Substitutions in a minibinder against the toxin RelE

The binder covered a mostly helical face of RelE, an addiction module toxin from an unclassified Candidatus Omnitrophota bacterium. That face combined hydrophobic and charged side chains with an adjoining strand near the N-terminus. The structures and binding outcomes here were all computed, and none came from an experiment.

Target sequence: MRYQLVFTSRAKKDLNRLPASLLDRFTKAFEQIARDPYCGKALKGELHNLFSYRMGDYRIIYQIEKNKVTVIVLKIGHRKDVYK

Starting binder, 63 residues: EEDITFDEAEKVAKKAVEVYKKNGSEKIAKKYYKSFPKKNGLSSKSYSLIYLLFKLYILQEEQ

Co-folded model of the target and the binder:
């Protein structure tokens, strides 16, 4: 079963700003998330299903909508910037 | 040169998926979307983003 990926306006802008040299690696990361979104690290918080996928110094922050078989990609960025 | 927007790249990628499905050929689909940035004065990064979305969307078509 594969999850559909959708991108928020923030995530779309983040993806557009990534260095072109990393886009191949991000493609593979998104493919893995789509196949098994629980492969990411669950983030602490207010009981929301937030997850972080690590790709080197970058992180993909996303939310799982299990009932819709959908991953909502919220933000993408360097680990020092992405959690603010 | 300017970079393609996500929404425009998504439209191009979805069209390329239709070409892929019709022809059974990733090469033919690539030929389709490779011309788009050149015709519209878009950067080489635009190819990379369109390619990323193309790969993601053909995965979703395989379910």
């Amino acid at each position: 079963m594969r999850y559909q990926l959708v991108f928020t306006s923030r995530a779309k802008k983040d993806l557009n700003r990534l260095p072109a040299s990393l886009l191949d690696r991000f493609t593979k990361a998104f493919e893995q998330i789509a196949r098994d979104p629980y492969c990411g690290k669950a983030l602490k918080g207010e009981l929301h299903n937030l997850f972080s996928y690590r790709m080197g110094d970058y992180r993909i922050i996303y939310q799982i909508e299990k009932n819709k078989v959908t991953v909502i990609v919220l933000k993408i960025g360097h680990r020092k910037d992405v959690y603010k | 040169e300017e970079d393609i927007t996500f929404d425009e790249a998504e439209k191009v990628a979805k069209k390329a998926v239709e070409v892929y499905k019709k022809n059974g050929s990733e090469k033919i689909a690539k030929k389709y979307y490779k011309s788009f940035p050149k015709k519209n004065g878009l950067s080489s990064k635009s190819y990379s983003l369109i390619y990323l979305l193309f790969k993601l969307y053909i995965l979703q078509e395989e379910q």

The binder's Phe6, in helix 1, rested against target Phe7, Lys12 and Leu15, while its Asp7 paired with target Lys12. Helix 3 supplied most other contacts, from binder Lys45 through Gln60. Each variant was built on and compared with the best design so far, called the template.

Basically, Lys45→Gln + Gln60→Val pushed predicted binding downward. In the template, Lys45 hydrogen-bonded to the backbone of target Asn16 and Leu18, and Gln60 lay against target Gln4. The variant could not be placed reliably, so its contacts offered no explanation.

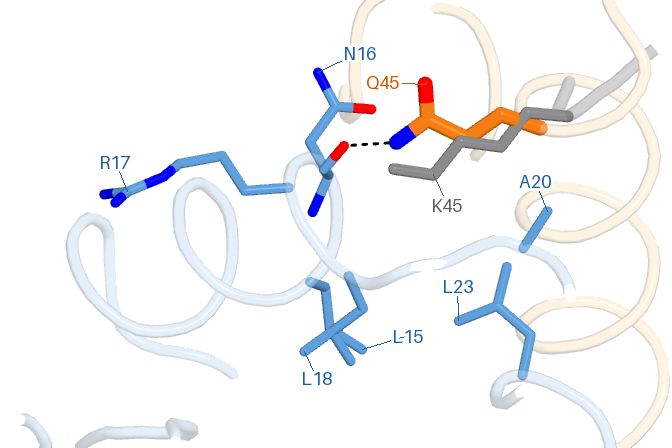
Lys45→Gln beside target Asn16, Leu18 and Ala20, with the old side chain gray, the new one orange and target residues blue. Throughout, dashed lines are the polar contacts of just the one model drawn; the text goes by what most predictions agree on, which may be fewer bonds.

The Lys45→Gln + Lys55→Arg + Leu56→Pro variant lost a great deal of predicted affinity. Lys55 had touched target Thr27, and Leu56 had nestled against target Leu5, Phe7 and Phe30. Again the binding mode was uncertain. Proline was a plausible suspect, since it lacks the amide hydrogen a helix needs, but this combination could not single it out.

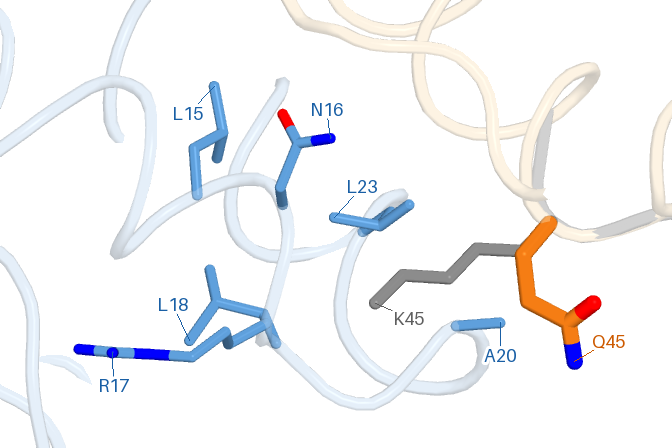
Lys45→Gln overlaid on the template's pose, near target Asn16, Leu18 and Ala20.

Introducing Leu56→Pro alone lowered the binder's predicted affinity. Proline kept only target Leu5 from that hydrophobic cluster. Binder Leu53 reached target Phe7 and other neighbors found new partners, but Leu49 and Leu52 left target Leu15, and Ile4 lost its backbone hydrogen bond to target Asn16. The short ring probably both underfilled the site and disturbed helix 3.

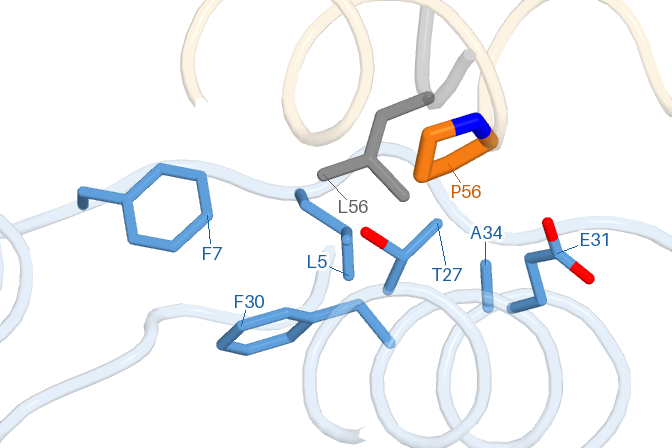
Leu56→Pro near target Leu5, Phe7 and Phe30.

Lys45→Leu + Tyr51→Phe + Leu52→Ile pushed predicted binding sharply downward. Tyr51 had only grazed target Asp24, whereas Leu52 had sat among target Leu15, Thr27 and Phe30. No trustworthy pose emerged. Leucine cannot make the side-chain hydrogen bonds of Lys45, and beta-branched isoleucine might have fitted poorly, but the blame could not be apportioned.

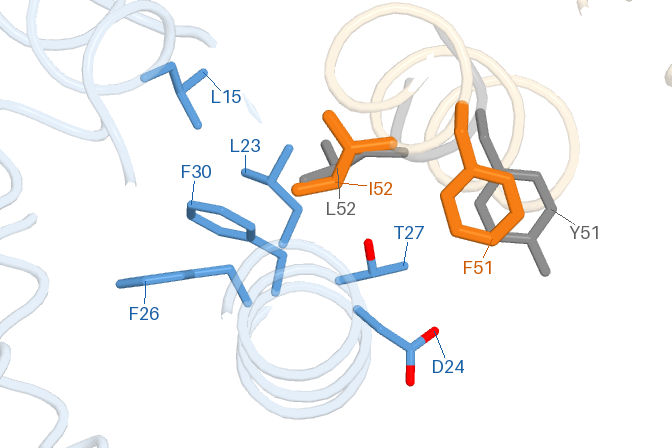
Leu52→Ile and Tyr51→Phe near target Leu15, Asp24, Thr27 and Phe30.

The Tyr32→Phe + Tyr51→Arg variant gained predicted affinity and became the template. Arg51 turned the glancing contact with target Asp24 into a salt bridge, although Phe6 lost its backbone hydrogen bond to target Asn16. Position 32, in helix 2, had no lasting target contact either way. Charge pairing was the likelier explanation, though the substitutions were never separated.

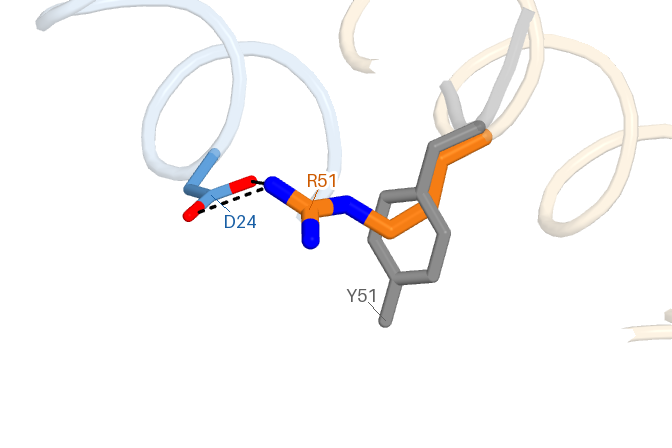
Tyr51→Arg beside target Asp24.

Introducing Lys45→Arg + Arg51→Lys + Gln60→Val left predicted affinity about the same, and the template stayed. Arg45 extended the backbone hydrogen bonding to target Leu15, Lys51 still paired with target Asp24, and Val60 still touched target Gln4. This suggested that either positive side chain could serve at 51, and that extra contacts need not pay off.

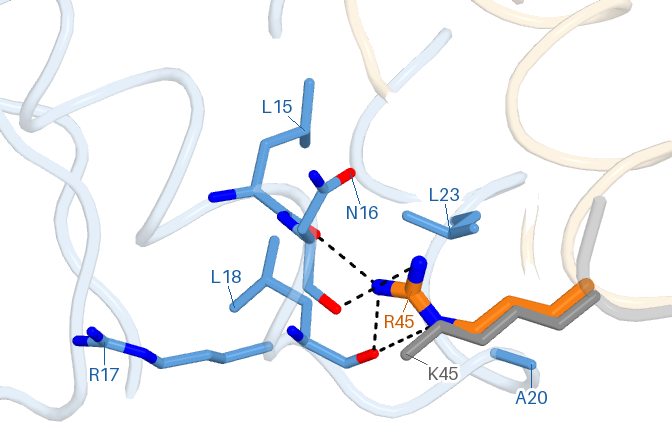
Lys45→Arg near target Leu15, Asn16, Leu18 and Leu23.

Basically, Ser48→Ala + Lys55→Arg + Gln60→Val pushed predicted binding upward, and all three were carried forward. Arg55 kept the contact with target Thr27 and added a salt bridge to target Glu31, perhaps thanks to its longer reach. Ala48 met target Leu23 as serine had, but with a nonpolar, helix-friendly side chain. Val60 remained against target Gln4. No single substitution could claim the gain.

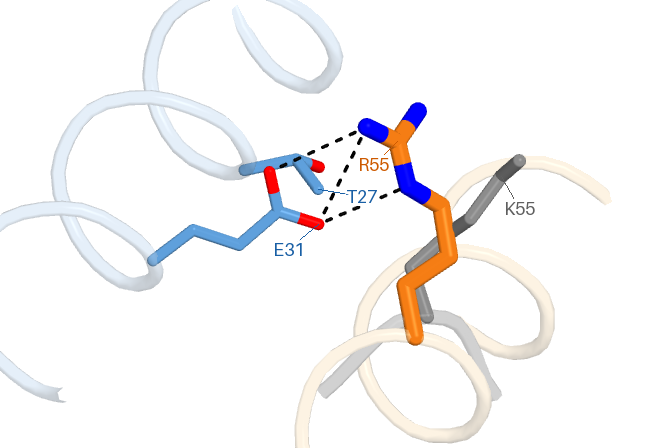
Lys55→Arg beside target Thr27 and Glu31.

The Ser44→Lys variant kept roughly the same predicted affinity and was not adopted. Neither side chain at this helix 3 position engaged the target consistently, so the added charge apparently had no partner.

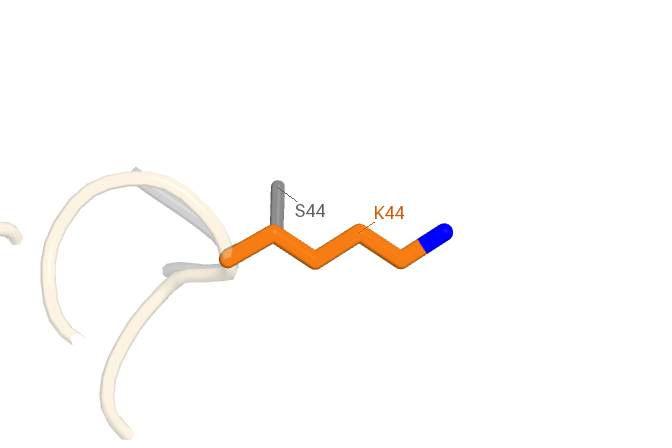
Ser44→Lys, with no target residue close enough to draw.

Introducing Glu10→Ser + Ser35→Asp raised predicted affinity, giving a new template. These positions, in helices 1 and 2, had no persistent target contact before or after. Elsewhere, binder Ile4 and Phe6 gained backbone hydrogen bonds to target Asn16. An indirect effect on how the binder sat was possible, but the contacts did not reveal its cause.

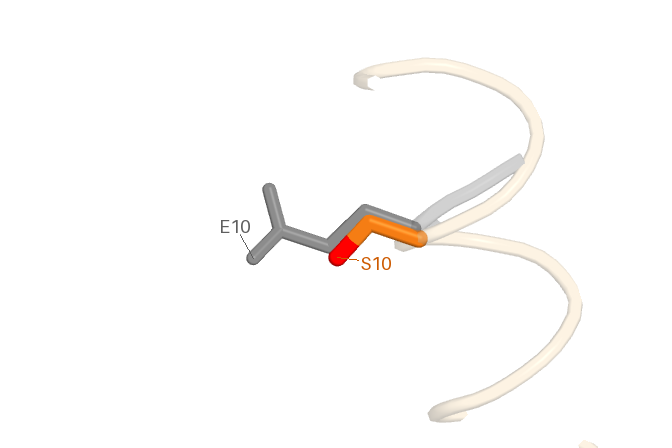
Glu10→Ser, with no target residue near enough to show.

Lys45→Arg + Leu59→Phe drove predicted binding far downward. Arg45 again bonded to the backbone of target Leu15, Asn16 and Leu18. Phe59 retained leucine's partners, target Arg2 and Glu31, added a backbone hydrogen bond to Arg2 and reached target Arg35. However, binder Arg55 lost its salt bridge, Leu56 traded target Glu31 for Leu5, and Phe6 lost its bond to target Asn16. Since Arg45 had appeared in a neutral variant, crowding by the aromatic ring was the more likely cause, though unproven.

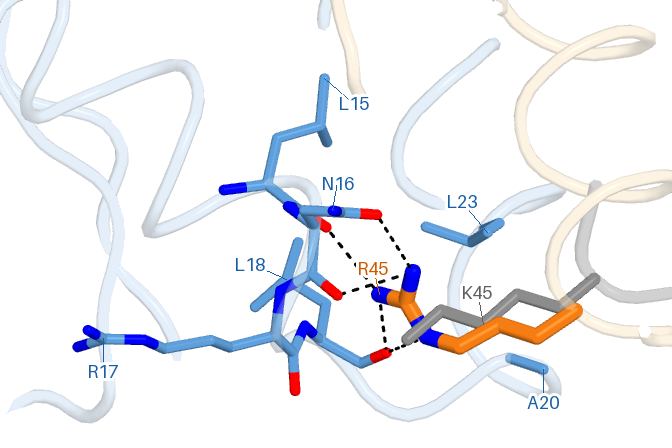
Lys45→Arg alongside target Leu15, Asn16, Leu18 and Ala20.

The Leu56→Pro variant of this template lost much of its predicted affinity. Leucine had contacted target Phe7, Phe30 and Glu31, while proline reached only target Leu5. Binder Ile4 and Gln63 also lost hydrogen bonds to target Asn16 and Arg2, respectively. Fresh contacts from Leu52 to target Phe26 and Leu53 to target Phe7 evidently did not compensate.

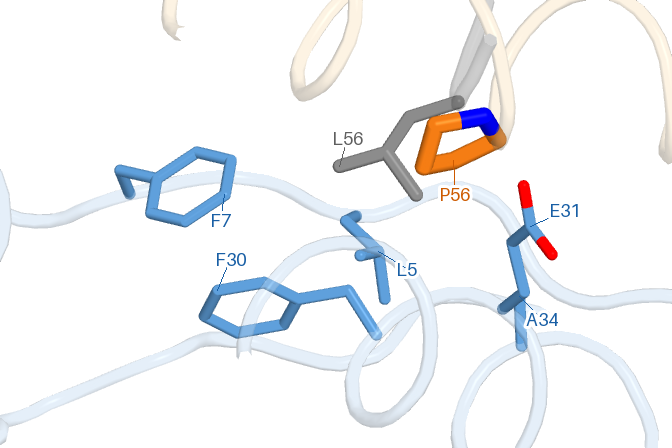
Leu56→Pro near target Leu5, Phe7, Phe30 and Glu31.

Introducing Thr5→Lys raised predicted affinity, and this variant became the template. Both side chains, in the loop before helix 1, merely brushed target Asn16, so the contacts left the gain unexplained.

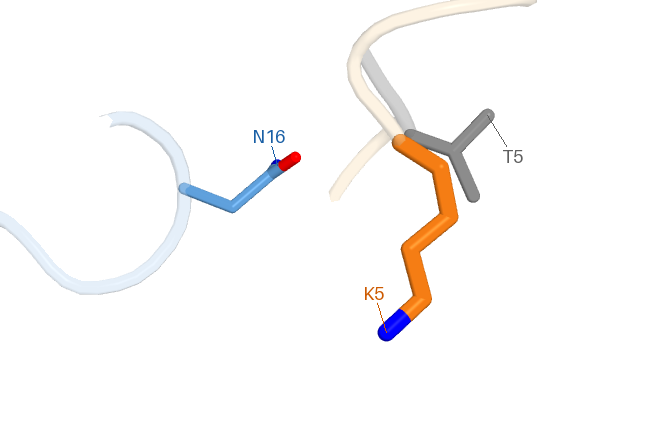
Thr5→Lys near target Asn16.

Basically, Lys45→Gln moved predicted binding nowhere much, so lysine stayed. Glutamine preserved the hydrogen bonds to the backbone of target Asn16 and Leu18, while exchanging target Ala20 for Pro19 and Leu23. Binder Leu49 shifted from target Leu15 to Leu23. Hydrogen-bond donation thus seemed to matter more than charge here, and glutamine alone did not reproduce the earlier losses.

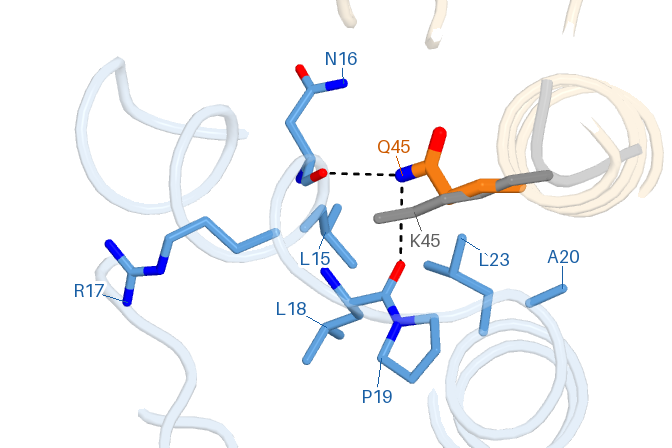
Lys45→Gln near target Asn16, Leu18, Pro19 and Leu23.

The Leu59→Met variant held about the same predicted affinity and was not carried forward. Methionine kept target Arg2 and Glu31 and also touched target Ala34. Its flexible chain presumably fitted where a rigid ring may not have.

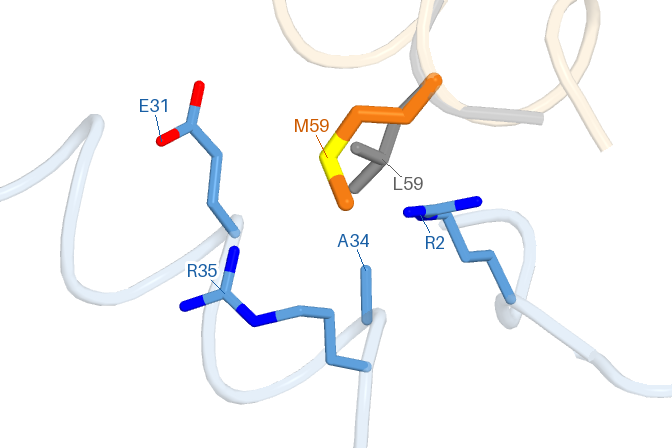
Leu59→Met among target Arg2, Glu31, Ala34 and Arg35.

Introducing Ser44→Lys + Lys45→Gln + Leu56→Pro greatly lowered predicted affinity. The binder shifted, Pro56 had no stable hold on the target, and Arg55 lost its pairing with target Glu31. Lys44 skimmed target Ala20, and Gln45 bonded to the backbone of target Asn16 but not Leu18. The first two substitutions had each been neutral alone, which pointed to proline.

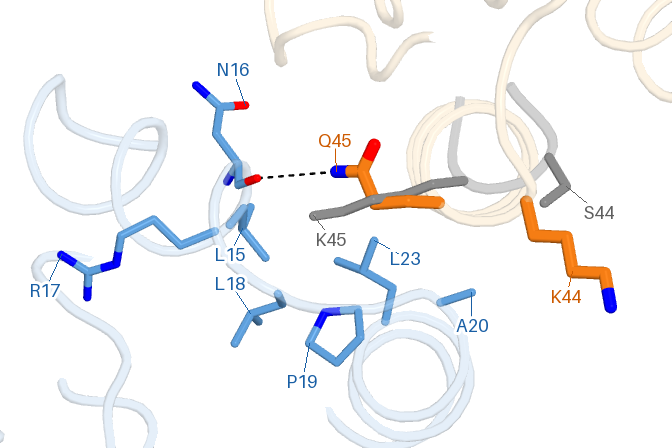
Lys45→Gln and Ser44→Lys, with target Asn16, Pro19, Ala20 and Leu23.

Lys11→Glu + Lys45→Gln + Leu56→Pro pushed predicted binding steeply downward. Position 11, in helix 1, stayed clear of the interface, and Gln45 kept lysine's hydrogen bonds. Pro56 lost leucine's target contacts as the pose moved, and binder Ile4 and Gln63 lost their bonds to target Asn16 and Arg2. Proline was again the probable cause.

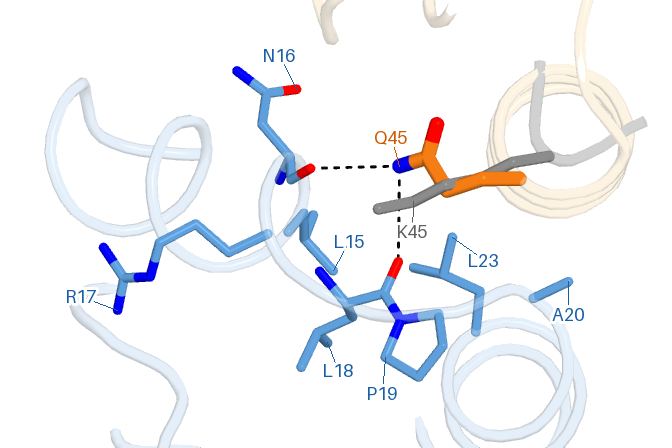
Lys45→Gln beside target Asn16, Leu18, Pro19 and Leu23.

The best design carried Thr5→Lys + Glu10→Ser + Tyr32→Phe + Ser35→Asp + Ser48→Ala + Tyr51→Arg + Lys55→Arg + Gln60→Val. Its predicted binding was far better than that of the starting binder, and its interface was modelled with confidence.

Final sequence: EEDIKFDEASKVAKKAVEVYKKNGSEKIAKKFYKDFPKKNGLSSKSYALIRLLFRLYILVEEQ

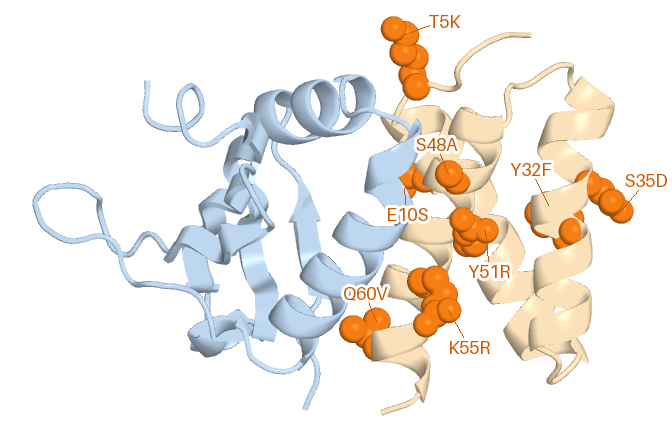
The whole final complex, with the target pale blue, the binder pale orange and side chains that differ from the start as orange spheres.

Overall, the predictions favored an unbroken helix 3 presenting nonpolar side chains: binder Leu56 against target Phe7 and Phe30, Leu52 against Thr27 and Phe30, Leu49 against Leu15, and Ala48 against Leu23. Binder Phe6 and Asp7 held the patch around target Lys12 throughout, though neither was varied.

Around that core, the favored designs placed arginine or lysine at binder position 51 for target Asp24, and arginine at 55 for target Glu31. Position 45 seemed to want a hydrogen-bond donor for the target backbone, position 59 accepted leucine or methionine, and valine was accommodated at 60. The clearest thing to avoid was proline at 56. Phenylalanine at 59 and the combination of Leu45, Phe51 and Ile52 also fared badly in the predictions, although none of those substitutions was examined alone.